The target is an HNH endonuclease from Aeromonas (the sequence may be one domain of it), and the binder is a nanobody; residues are numbered sequentially along each chain.

Target sequence: MGKIAKQRHQAAVRQSFHCFYCGLPMWEASPAALMHQYRLTPAEARMLQCTGEHLQPRSNGGSNQPANIVAACRHCNDTRHKTPKVLSPEQYQKKVRARVGKV

Starting nanobody, the first reference: QVQLQESGGGLVQTGGSLRLSCKASGRTSGIKEVAWSRQAPGKQREFVASIIIAFDYTYYSGSVKGRFTVSRDNAKETVYLQMNDLKPEDSAVYYCAAARKMEPRGSLDNVDYWGRGTQVTVSS

Modelled complex:
Amino acid sequence: MGKIAKQRHQAAVRQSFHCFYCGLPMWEASPAALMHQYRLTPAEARMLQCTGEHLQPRSNGGSNQPANIVAACRHCNDTRHKTPKVLSPEQYQKKVRARVGKV
Amino acid sequence: QVQLQESGGGLVQTGGSLRLSCKASGRTSGIKEVAWSRQAPGKQREFVASIIIAFDYTYYSGSVKGRFTVSRDNAKETVYLQMNDLKPEDSAVYYCAAARKMEPRGSLDNVDYWGRGTQVTVSS
């Protein structure tokens, strides 16, 4: 098991297994419990898979703090990386939460 | 601290269409899901449709699937319910509902905010 997977798990625990960006629940090992609880399709559940995200890369002056990893769902992780102008995790969180707060 | 205002109800003939709007105002940050419910006289309130705001994932009761569509306009802070092929059984007061937690689909158990409702009447 790699260091990133352990750091991702620790971040997910700190976040009570809710996505850093959208705040929806996530799964790591199996989607079965989440699918049952929320009546999700397999496709929907796949998008709630827990992934790891660096808050700030060391190459951009990032801190040496051990908690530079947050847990984010597959959907938010994939969406943040789609555009040519990739937003920072903090900028993207603000954008997603503004969207979530706009009904 | 969140207000939901429905509009777009009215009288329509069987087979007709209506679009309901639910405009949200106040402290809407953190809303995860918006749902539509309805209540006919003498009946329990029932789930109609919902949308998970972050992903625009929608869910429909069996009675409306294929005829109703939920959508939203983020810029206007509005969720819509497009109702096509309306039937007399669809006559009810329609309520918008919002929750700060994701709910099991088809559930209204953890709704945090309710709108005042808009009447839909479908004539024969």

Every structure and every binding effect described here is a computed prediction, not a laboratory measurement.

## S29T in CDR1

S29 sits in CDR1 of the binder and makes no steady contact with the target. T29 would keep the hydroxyl and add one methyl group. If the binder carried S29T, would its binding to the target get stronger?

Prediction: No, binding would stay about the same, so the starting design remains the reference. T29 now packs against the target's R97. Elsewhere, the backbone of the binder's I53 gains an H-bond to R99, and P104 comes to rest on Y38. A single methyl group at the edge of the interface is probably too small a change to matter much.

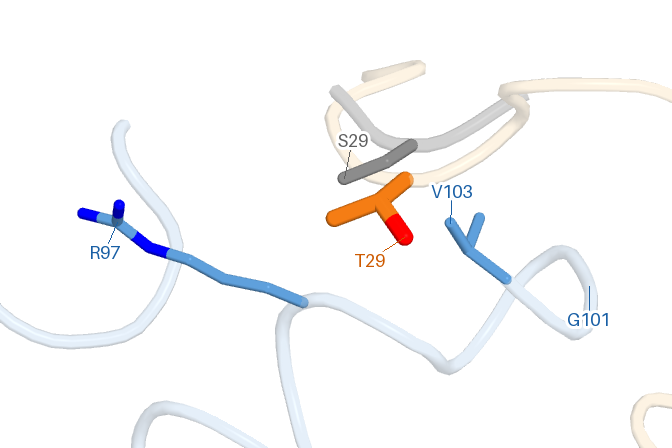
Close-up of S29T, with the old side chain in gray, the new one in orange and the target's R97, G101 and V103 in blue. Each close-up shows one of several predicted models, with close polar atoms joined by dashes; the text counts only contacts that most of the models share.

## F55W/M102L in CDR2 and CDR3

In the reference, F55 (CDR2) packs into a largely greasy patch of the target made by C22, L24, L48, C73 and H75. M102 (CDR3) lies against L24, P25, Y38 and L40. Any binding penalty from F55W/M102L?

Prediction: None; it's a bonus, and this mutant becomes the new reference. W55 packs on L24, M47, L48, C73 and H75, while L102 keeps L24, P25 and Y38. The binder's Y57 gains an H-bond to E44, and P104 now packs on Y38 and R39. In exchange, I52 loses its packing on L24 and R105 its salt bridge with E44. The larger aromatic ring of W55 may suit this patch, but the two mutations came together and neither can yet claim the gain.

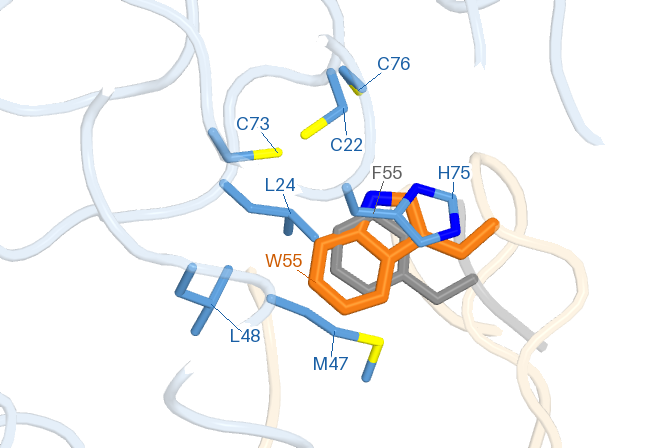
Close-up of F55W, with the target's C22, L24, M47, L48, C73, H75 and C76.

## Y57L in CDR2

In the reference, the binder's Y57 does two jobs: it makes an H-bond to the target's E44 and packs on E44 and M47. Does Y57L leave the binding affinity of the binder intact?

Prediction: No, affinity drops, and the reference stays as it was. L57 packs only on E44; the H-bond and the contact with M47 are both gone. Leucine is greasy but has neither a ring nor a polar group, so it probably replaces neither job well.

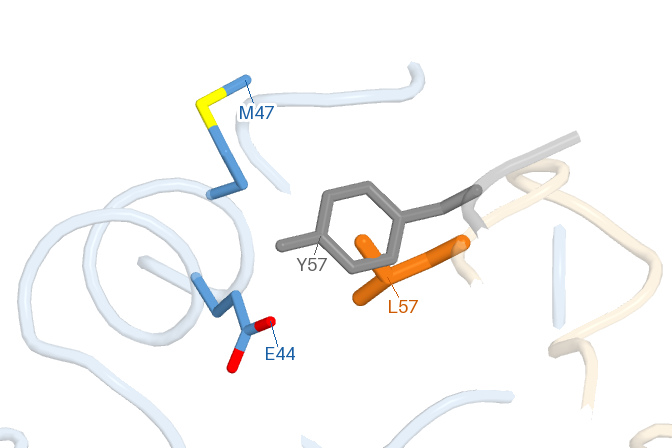
Close-up of Y57L, with the target's E44 and M47.

## P104F in CDR3

P104 sits in CDR3, where it packs on the target's Y38 and R39. F104 would put a much larger aromatic side chain in the same spot. If the binder carried P104F, would its binding to the target get stronger?

Prediction: No, it would weaken instead, and by a wide margin, so P104 stays in the reference. The model does not settle on a trustworthy placement for this mutant, so its new contacts cannot be read. The likeliest reason is size: a bulky ring may not fit where the compact proline did.

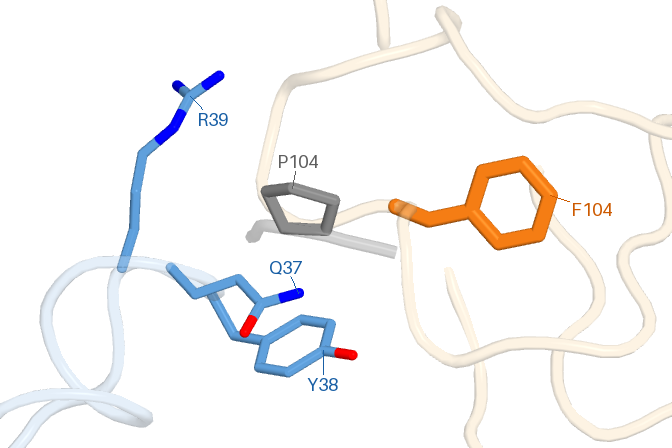
Close-up of P104F, the mutant laid onto the earlier design's pose, with the target's Q37, Y38 and R39.

## Y57S in CDR2

Back at Y57, with its H-bond to E44 and its packing on E44 and M47, serine would keep a hydroxyl but discard the ring. Any binding penalty from Y57S?

Prediction: Yes, a penalty, and the reference is unchanged. S57 does hold on to the H-bond with E44, and the binder's R105 even gains a salt bridge with that same residue. What disappears is the packing on E44 and M47, along with W55's contact with C73. The polar contact alone does not seem to be enough; the ring's surface probably matters too.

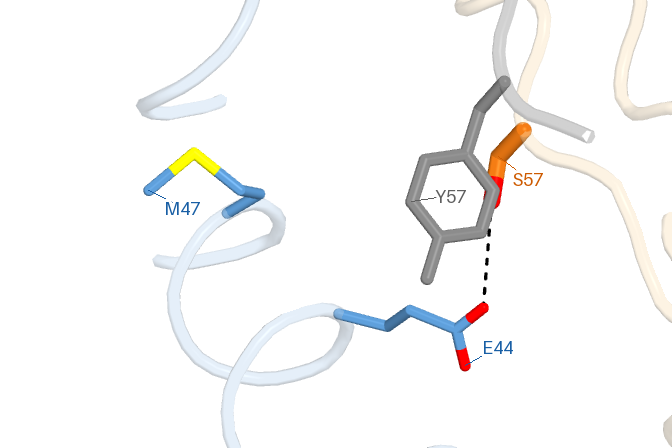
Close-up of Y57S, with the target's E44 and M47.

## W55F/L102F in CDR2 and CDR3

W55 packs on the target's L24, M47, L48, C73 and H75, and L102 on L24, P25 and Y38. This mutant would place phenylalanine at both positions. Does W55F/L102F leave the binding affinity of the binder intact?

Prediction: No, affinity drops, and heavily; the reference keeps W55 and L102. No reliable pose emerges, so there are no new contacts to interpret. F55 is the starting design's own residue, which casts some suspicion on F102, but the pair was tested together and the blame cannot be divided.

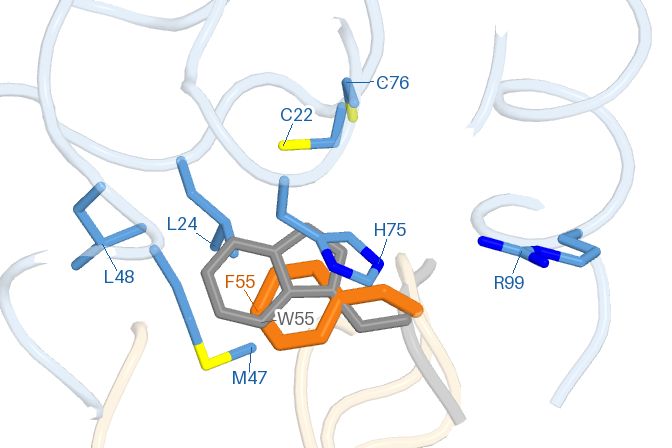
Close-up of W55F, with the target's C22, L24, M47, L48, H75, C76 and R99.

## P104D in CDR3

P104 still packs on the target's Y38 and R39. Aspartate would bring a negative charge close to the positively charged R39, which on paper looks inviting. If the binder carried P104D, would its binding to the target get stronger?

Prediction: No, it would become much weaker, and the mutation is not carried forward. The pose is again too uncertain to show where D104 goes. Any attraction to R39 evidently does not make up for the change; the cost of burying a charge is one possible reason.

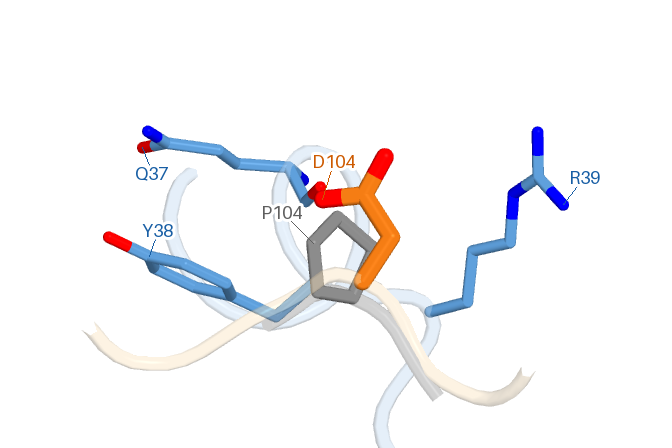
Close-up of P104D, with the target's Q37, Y38 and R39.

## I52K/Y57D in CDR2

I52 only grazes the target's L24 in the reference, while Y57 has its H-bond to E44 and its packing on E44 and M47. The mutant puts a positive charge at 52 and a negative one at 57. Any binding penalty from I52K/Y57D?

Prediction: Yes, a large penalty, so the reference stands. The model gives no dependable position for either new side chain. D57 would face E44, another negative charge, and repulsion there is a plausible cause. K52 arrived at the same time, though, so its share remains unknown.

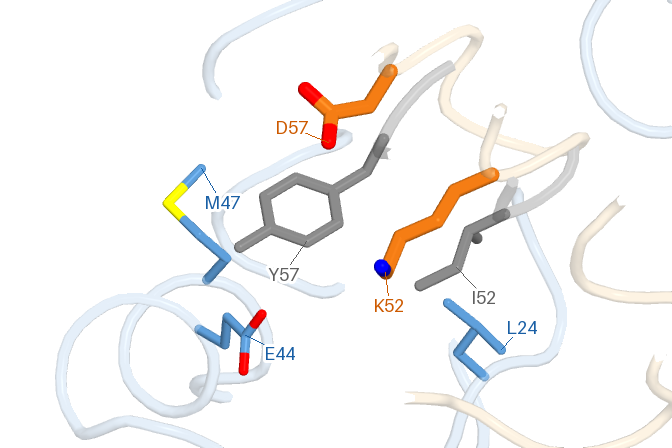
Close-up of Y57D and I52K, with the target's L24, E44 and M47.

## L102M in CDR3

L102 packs on the target's L24, P25 and Y38. Methionine, also greasy but longer and more flexible, is what the starting design had here; now it would sit beside W55 instead of F55. Does L102M leave the binding affinity of the binder intact?

Prediction: No, affinity actually increases, and this mutant is the new reference. M102 keeps all three contacts and adds L48. The binder's R105 regains its salt bridge with E44 while losing its packing on L40. The longer side chain probably reaches more of the greasy surface. The reference now differs from the starting design only by F55W, so that mutation is predicted to help on its own.

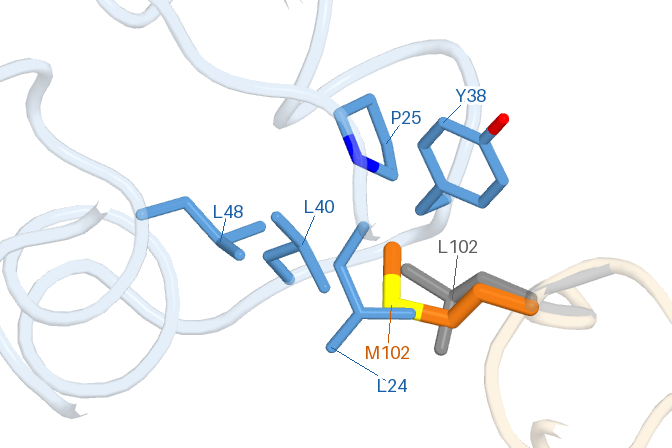
Close-up of L102M, with the target's L24, P25, Y38, L40 and L48.

## P104S in CDR3

P104 packs on the target's Y38 and R39. Serine is small and uncharged, but polar. If the binder carried P104S, would its binding to the target get stronger?

Prediction: No, it would weaken instead, and proline is retained. S104 still packs on Y38 but no longer on R39. The backbone of I53 gains an H-bond to R99, which does not rescue the mutant. Serine probably offers too little nonpolar surface to replace the proline.

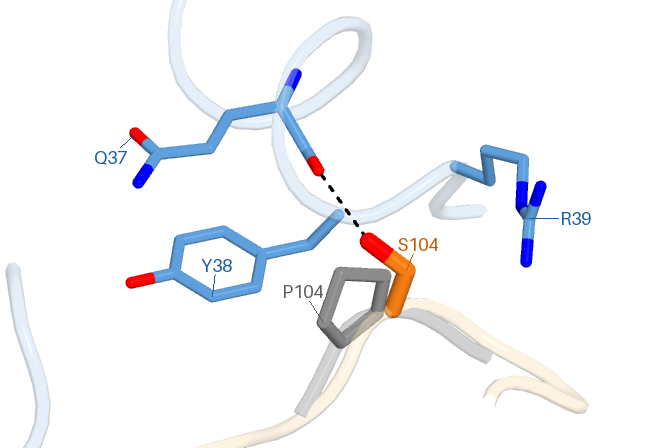
Close-up of P104S, with the target's Q37, Y38 and R39.

## A54I in CDR2

A54 is a tiny side chain between two larger neighbors, I53 and W55, and packs on the target's C22. Isoleucine would add a good deal of greasy surface. Any binding penalty from A54I?

Prediction: Yes, a severe one, and the reference keeps alanine. I54 gains packing of its own, on C22, V96 and V100. Around it, however, I53 loses R99, W55 loses C73 and Y57 loses its H-bond to E44. The added bulk probably pushes the neighbors out of their best positions.

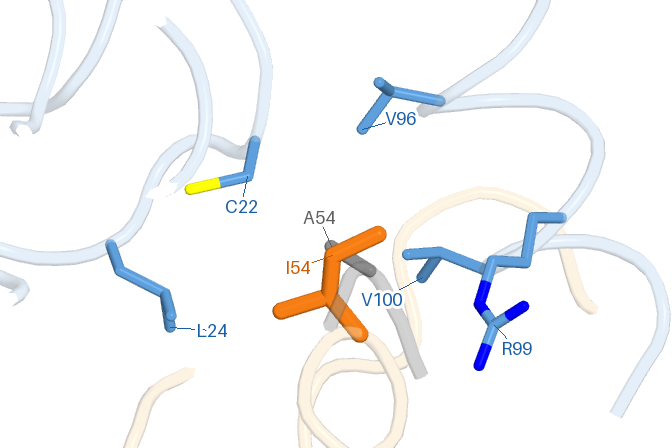
Close-up of A54I, with the target's C22, L24, V96, R99 and V100.

## Y57I in CDR2

Y57 again contributes its H-bond to E44 and its packing on E44 and M47. Isoleucine is greasy like leucine, but branched closer to the backbone. Does Y57I leave the binding affinity of the binder intact?

Prediction: No, affinity drops sharply, and Y57 stays. I57 packs on M47 alone. R105 picks up L40, while A54 loses C22. As with leucine, the absence of both ring and polar group is the probable reason; the contacts don't make clear why isoleucine fares so badly.

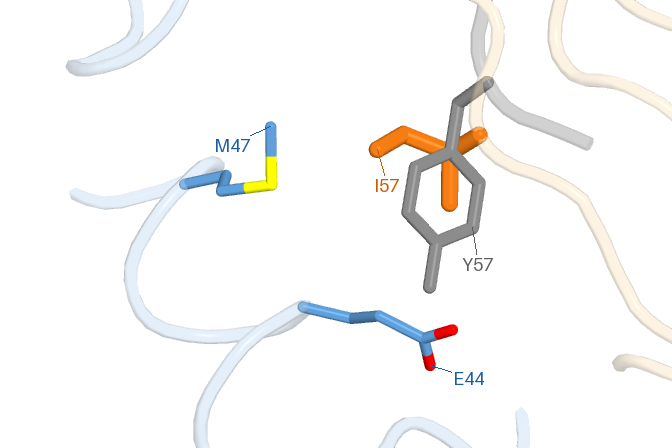
Close-up of Y57I, with the target's E44 and M47.

## Y57F in CDR2

Phenylalanine is tyrosine without the hydroxyl, so this mutation tests the H-bond to E44 while leaving a ring to pack on E44 and M47. If the binder carried Y57F, would its binding to the target get stronger?

Prediction: No, it would weaken instead, and the reference does not change. F57 keeps the packing on both E44 and M47 but loses the H-bond. The backbone of I53 gains an H-bond to R99, and A54 loses its contact with C22. The hydroxyl probably earns its place by giving the charged E44 a polar partner.

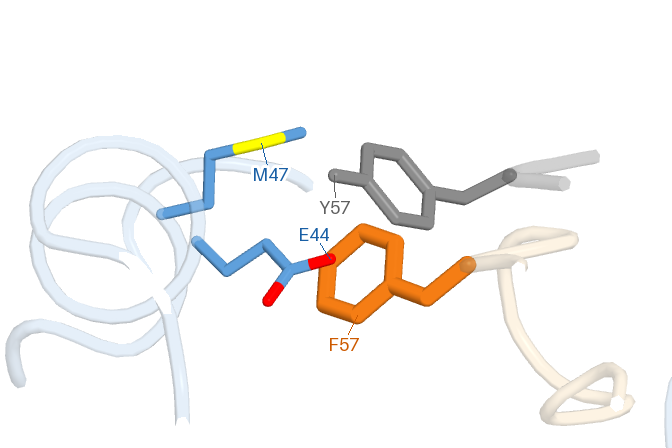
Close-up of Y57F, with the target's E44 and M47.

## S29W in CDR1

S29 lies at the rim, just brushing the target's R97 and G101. Tryptophan would offer far more surface. Any binding penalty from S29W?

Prediction: None, and no bonus either; the reference keeps serine. Despite its size, W29 makes only glancing contact with V100 and G101, although I53 gains packing on V103. A large side chain probably adds little where it finds no surface to settle on.

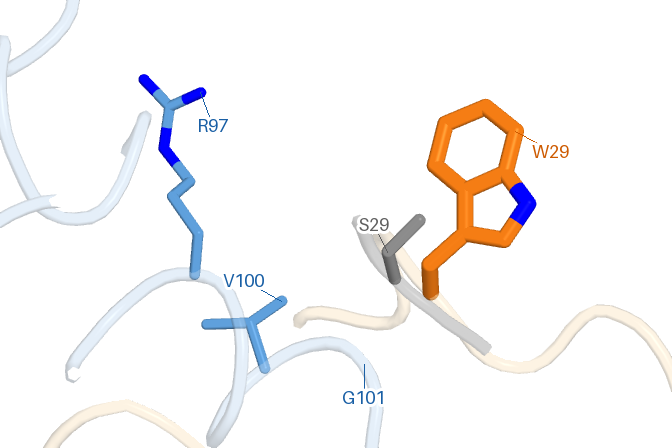
Close-up of S29W, with the target's R97, V100 and G101.

## E103L in CDR3

E103 comes only marginally close to the target's Y38. Leucine would remove its negative charge and put a greasy side chain in its place. Does E103L leave the binding affinity of the binder intact?

Prediction: No, affinity actually increases, and this mutant becomes the reference. Yet L103 touches Y38 no more firmly than E103 did. R105 gains packing on L40 but gives up its salt bridge with E44, and M102 loses P25. These contacts do not explain the improvement; losing the charge may help, but that is a guess.

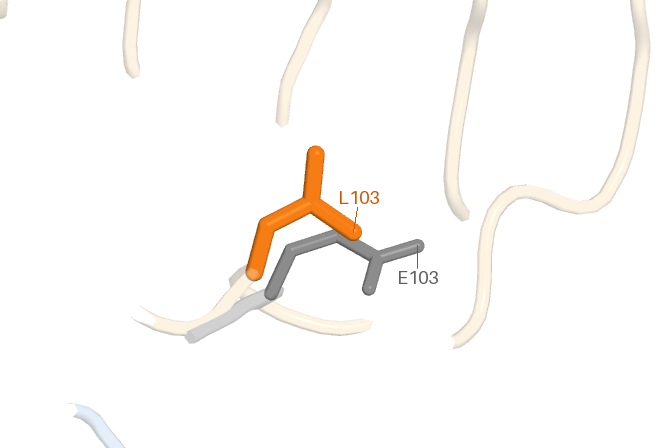
Close-up of E103L, where no target residue is close enough to be drawn.

## P104T in CDR3

P104 packs on the target's Y38 and R39. Threonine has serine's hydroxyl plus an extra methyl group. If the binder carried P104T, would its binding to the target get stronger?

Prediction: No, binding would stay about the same, and the reference keeps proline. T104 packs on both Y38 and R39, and its side chain makes an H-bond to the backbone of Q37. N74 gains an H-bond to the backbone of V100, M102 regains P25, and R105 trades its packing on L40 and E44 for a salt bridge with E44. Holding both packing contacts, as serine did not, probably explains why threonine is tolerated.

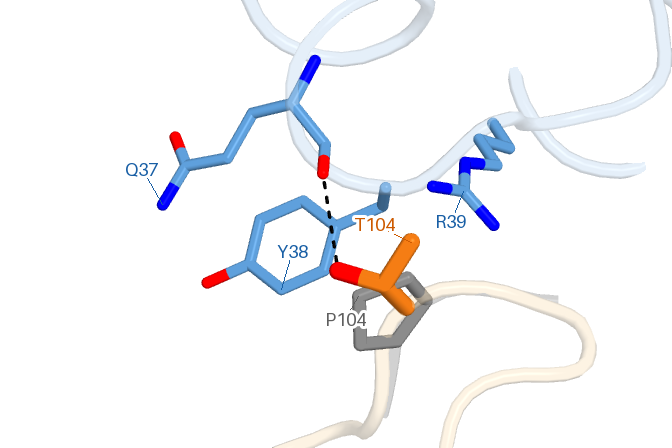
Close-up of P104T, with the target's Q37, Y38 and R39.

## T28W in CDR1

The side chain of T28 makes an H-bond to the backbone of the target's G101, and it also packs on V103. Any binding penalty from T28W?

Prediction: None, and no bonus either, so the reference stands. W28 loses both contacts and merely skims V100. Meanwhile, the backbone of the binder's G30 forms an H-bond with the backbone of V100, which may offset the loss.

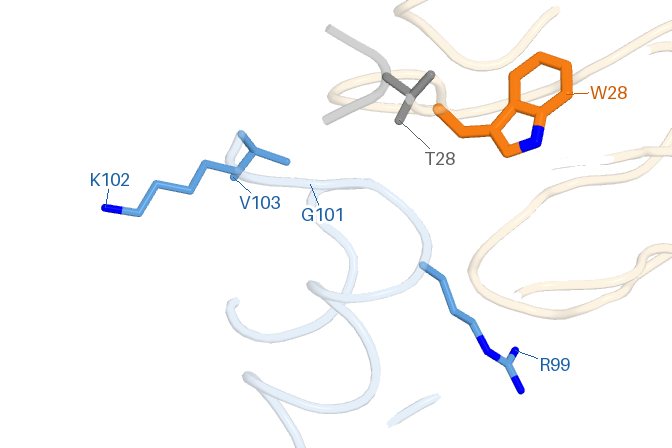
Close-up of T28W, with the target's R99, G101, K102 and V103.

## S29T on the current reference

This mutation returns in a new setting, now alongside W55 and L103. S29 here only skirts V100 and G101. Does S29T leave the binding affinity of the binder intact?

Prediction: Yes, affinity is intact, and serine remains in the reference. T29 has just a faint contact with K102. As before, a methyl group at the rim probably has little to act on.

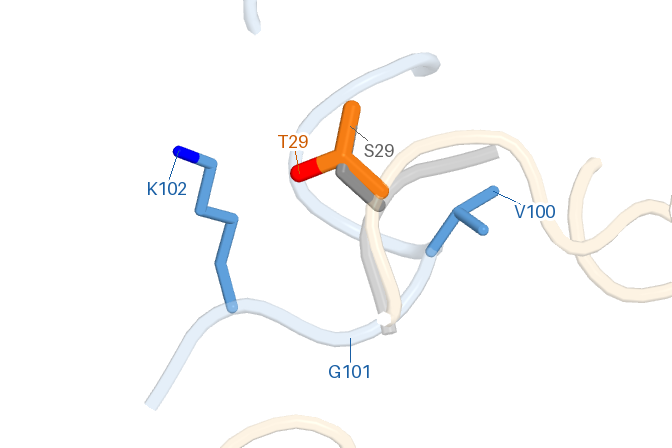
Close-up of S29T, with the target's V100, G101 and K102.

## D109R in CDR3

D109 lies near the far end of CDR3 and is only marginally in touch with the target's R39. Arginine would reverse its charge. If the binder carried D109R, would its binding to the target get stronger?

Prediction: No, binding would stay about the same, and the reference is unchanged. R109 makes no steady contact with the target. Since swapping a negative charge for a positive one near R39 costs nothing noticeable, the position is probably too remote for its charge to count.

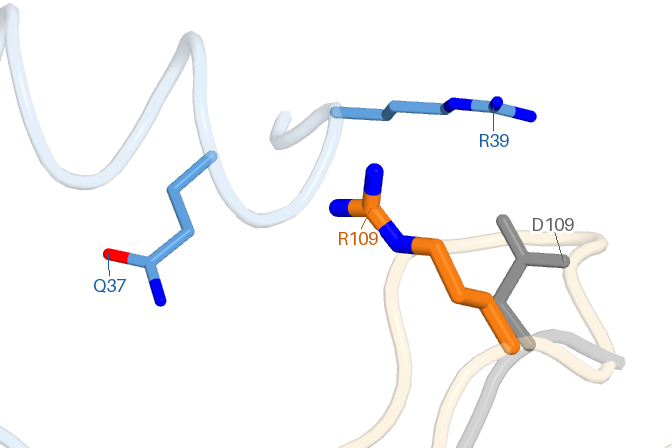
Close-up of D109R, with the target's Q37 and R39.

## The best design

The last reference is the best design overall. It differs from the starting nanobody by F55W/E103L, and its predicted improvement over that start is large.

Final nanobody: QVQLQESGGGLVQTGGSLRLSCKASGRTSGIKEVAWSRQAPGKQREFVASIIIAWDYTYYSGSVKGRFTVSRDNAKETVYLQMNDLKPEDSAVYYCAAARKMLPRGSLDNVDYWGRGTQVTVSS

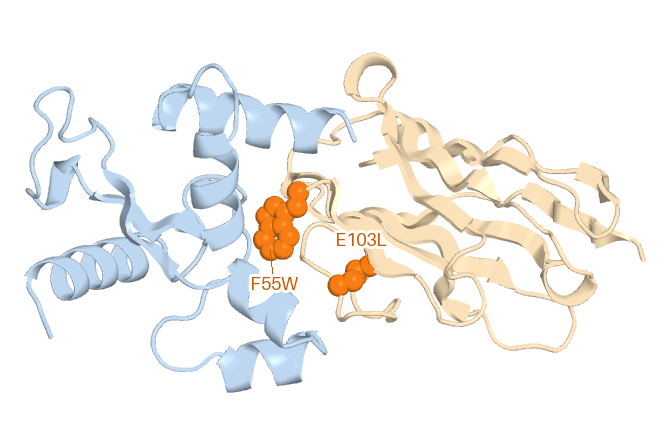
The whole final complex, with the target in pale blue, the binder in pale orange and the side chains that differ from the start as orange spheres.

## What this target wants from a binder

The predictions favor a broad aromatic side chain at 55, set into the patch formed by the target's L24, M47, L48, C73 and H75. Tryptophan does better there than phenylalanine, and in the final model it also makes an H-bond to H75. Next to it, position 54 favors something as small as alanine: isoleucine gains contacts of its own, but the interface around it suffers.

Position 57 favors tyrosine, which both packs on E44 and M47 and makes an H-bond to E44. Serine keeps only the H-bond, phenylalanine only the packing, and both are predicted to be worse. Leucine and isoleucine also fall short. Aspartate looks unpromising beside E44, though it was tried only together with I52K.

In CDR3, position 102 favors a long, flexible, greasy side chain; with W55 in place, methionine beats leucine. Phenylalanine is doubtful there, having been tested only alongside W55F. Position 104 favors a compact, uncharged side chain that packs on both Y38 and R39. Proline and threonine are about equal, serine is weaker, and phenylalanine and aspartate are best avoided. At 103, leucine is preferred to glutamate for reasons the contacts leave open.

The rim is forgiving. The changes tried at 28, 29 and 109 leave predicted binding about the same, so extra bulk or a reversed charge there brings no expected gain. The predictions favor spending effort on the greasy patch and the contacts around E44, and keeping the small and compact residues that let the larger ones settle.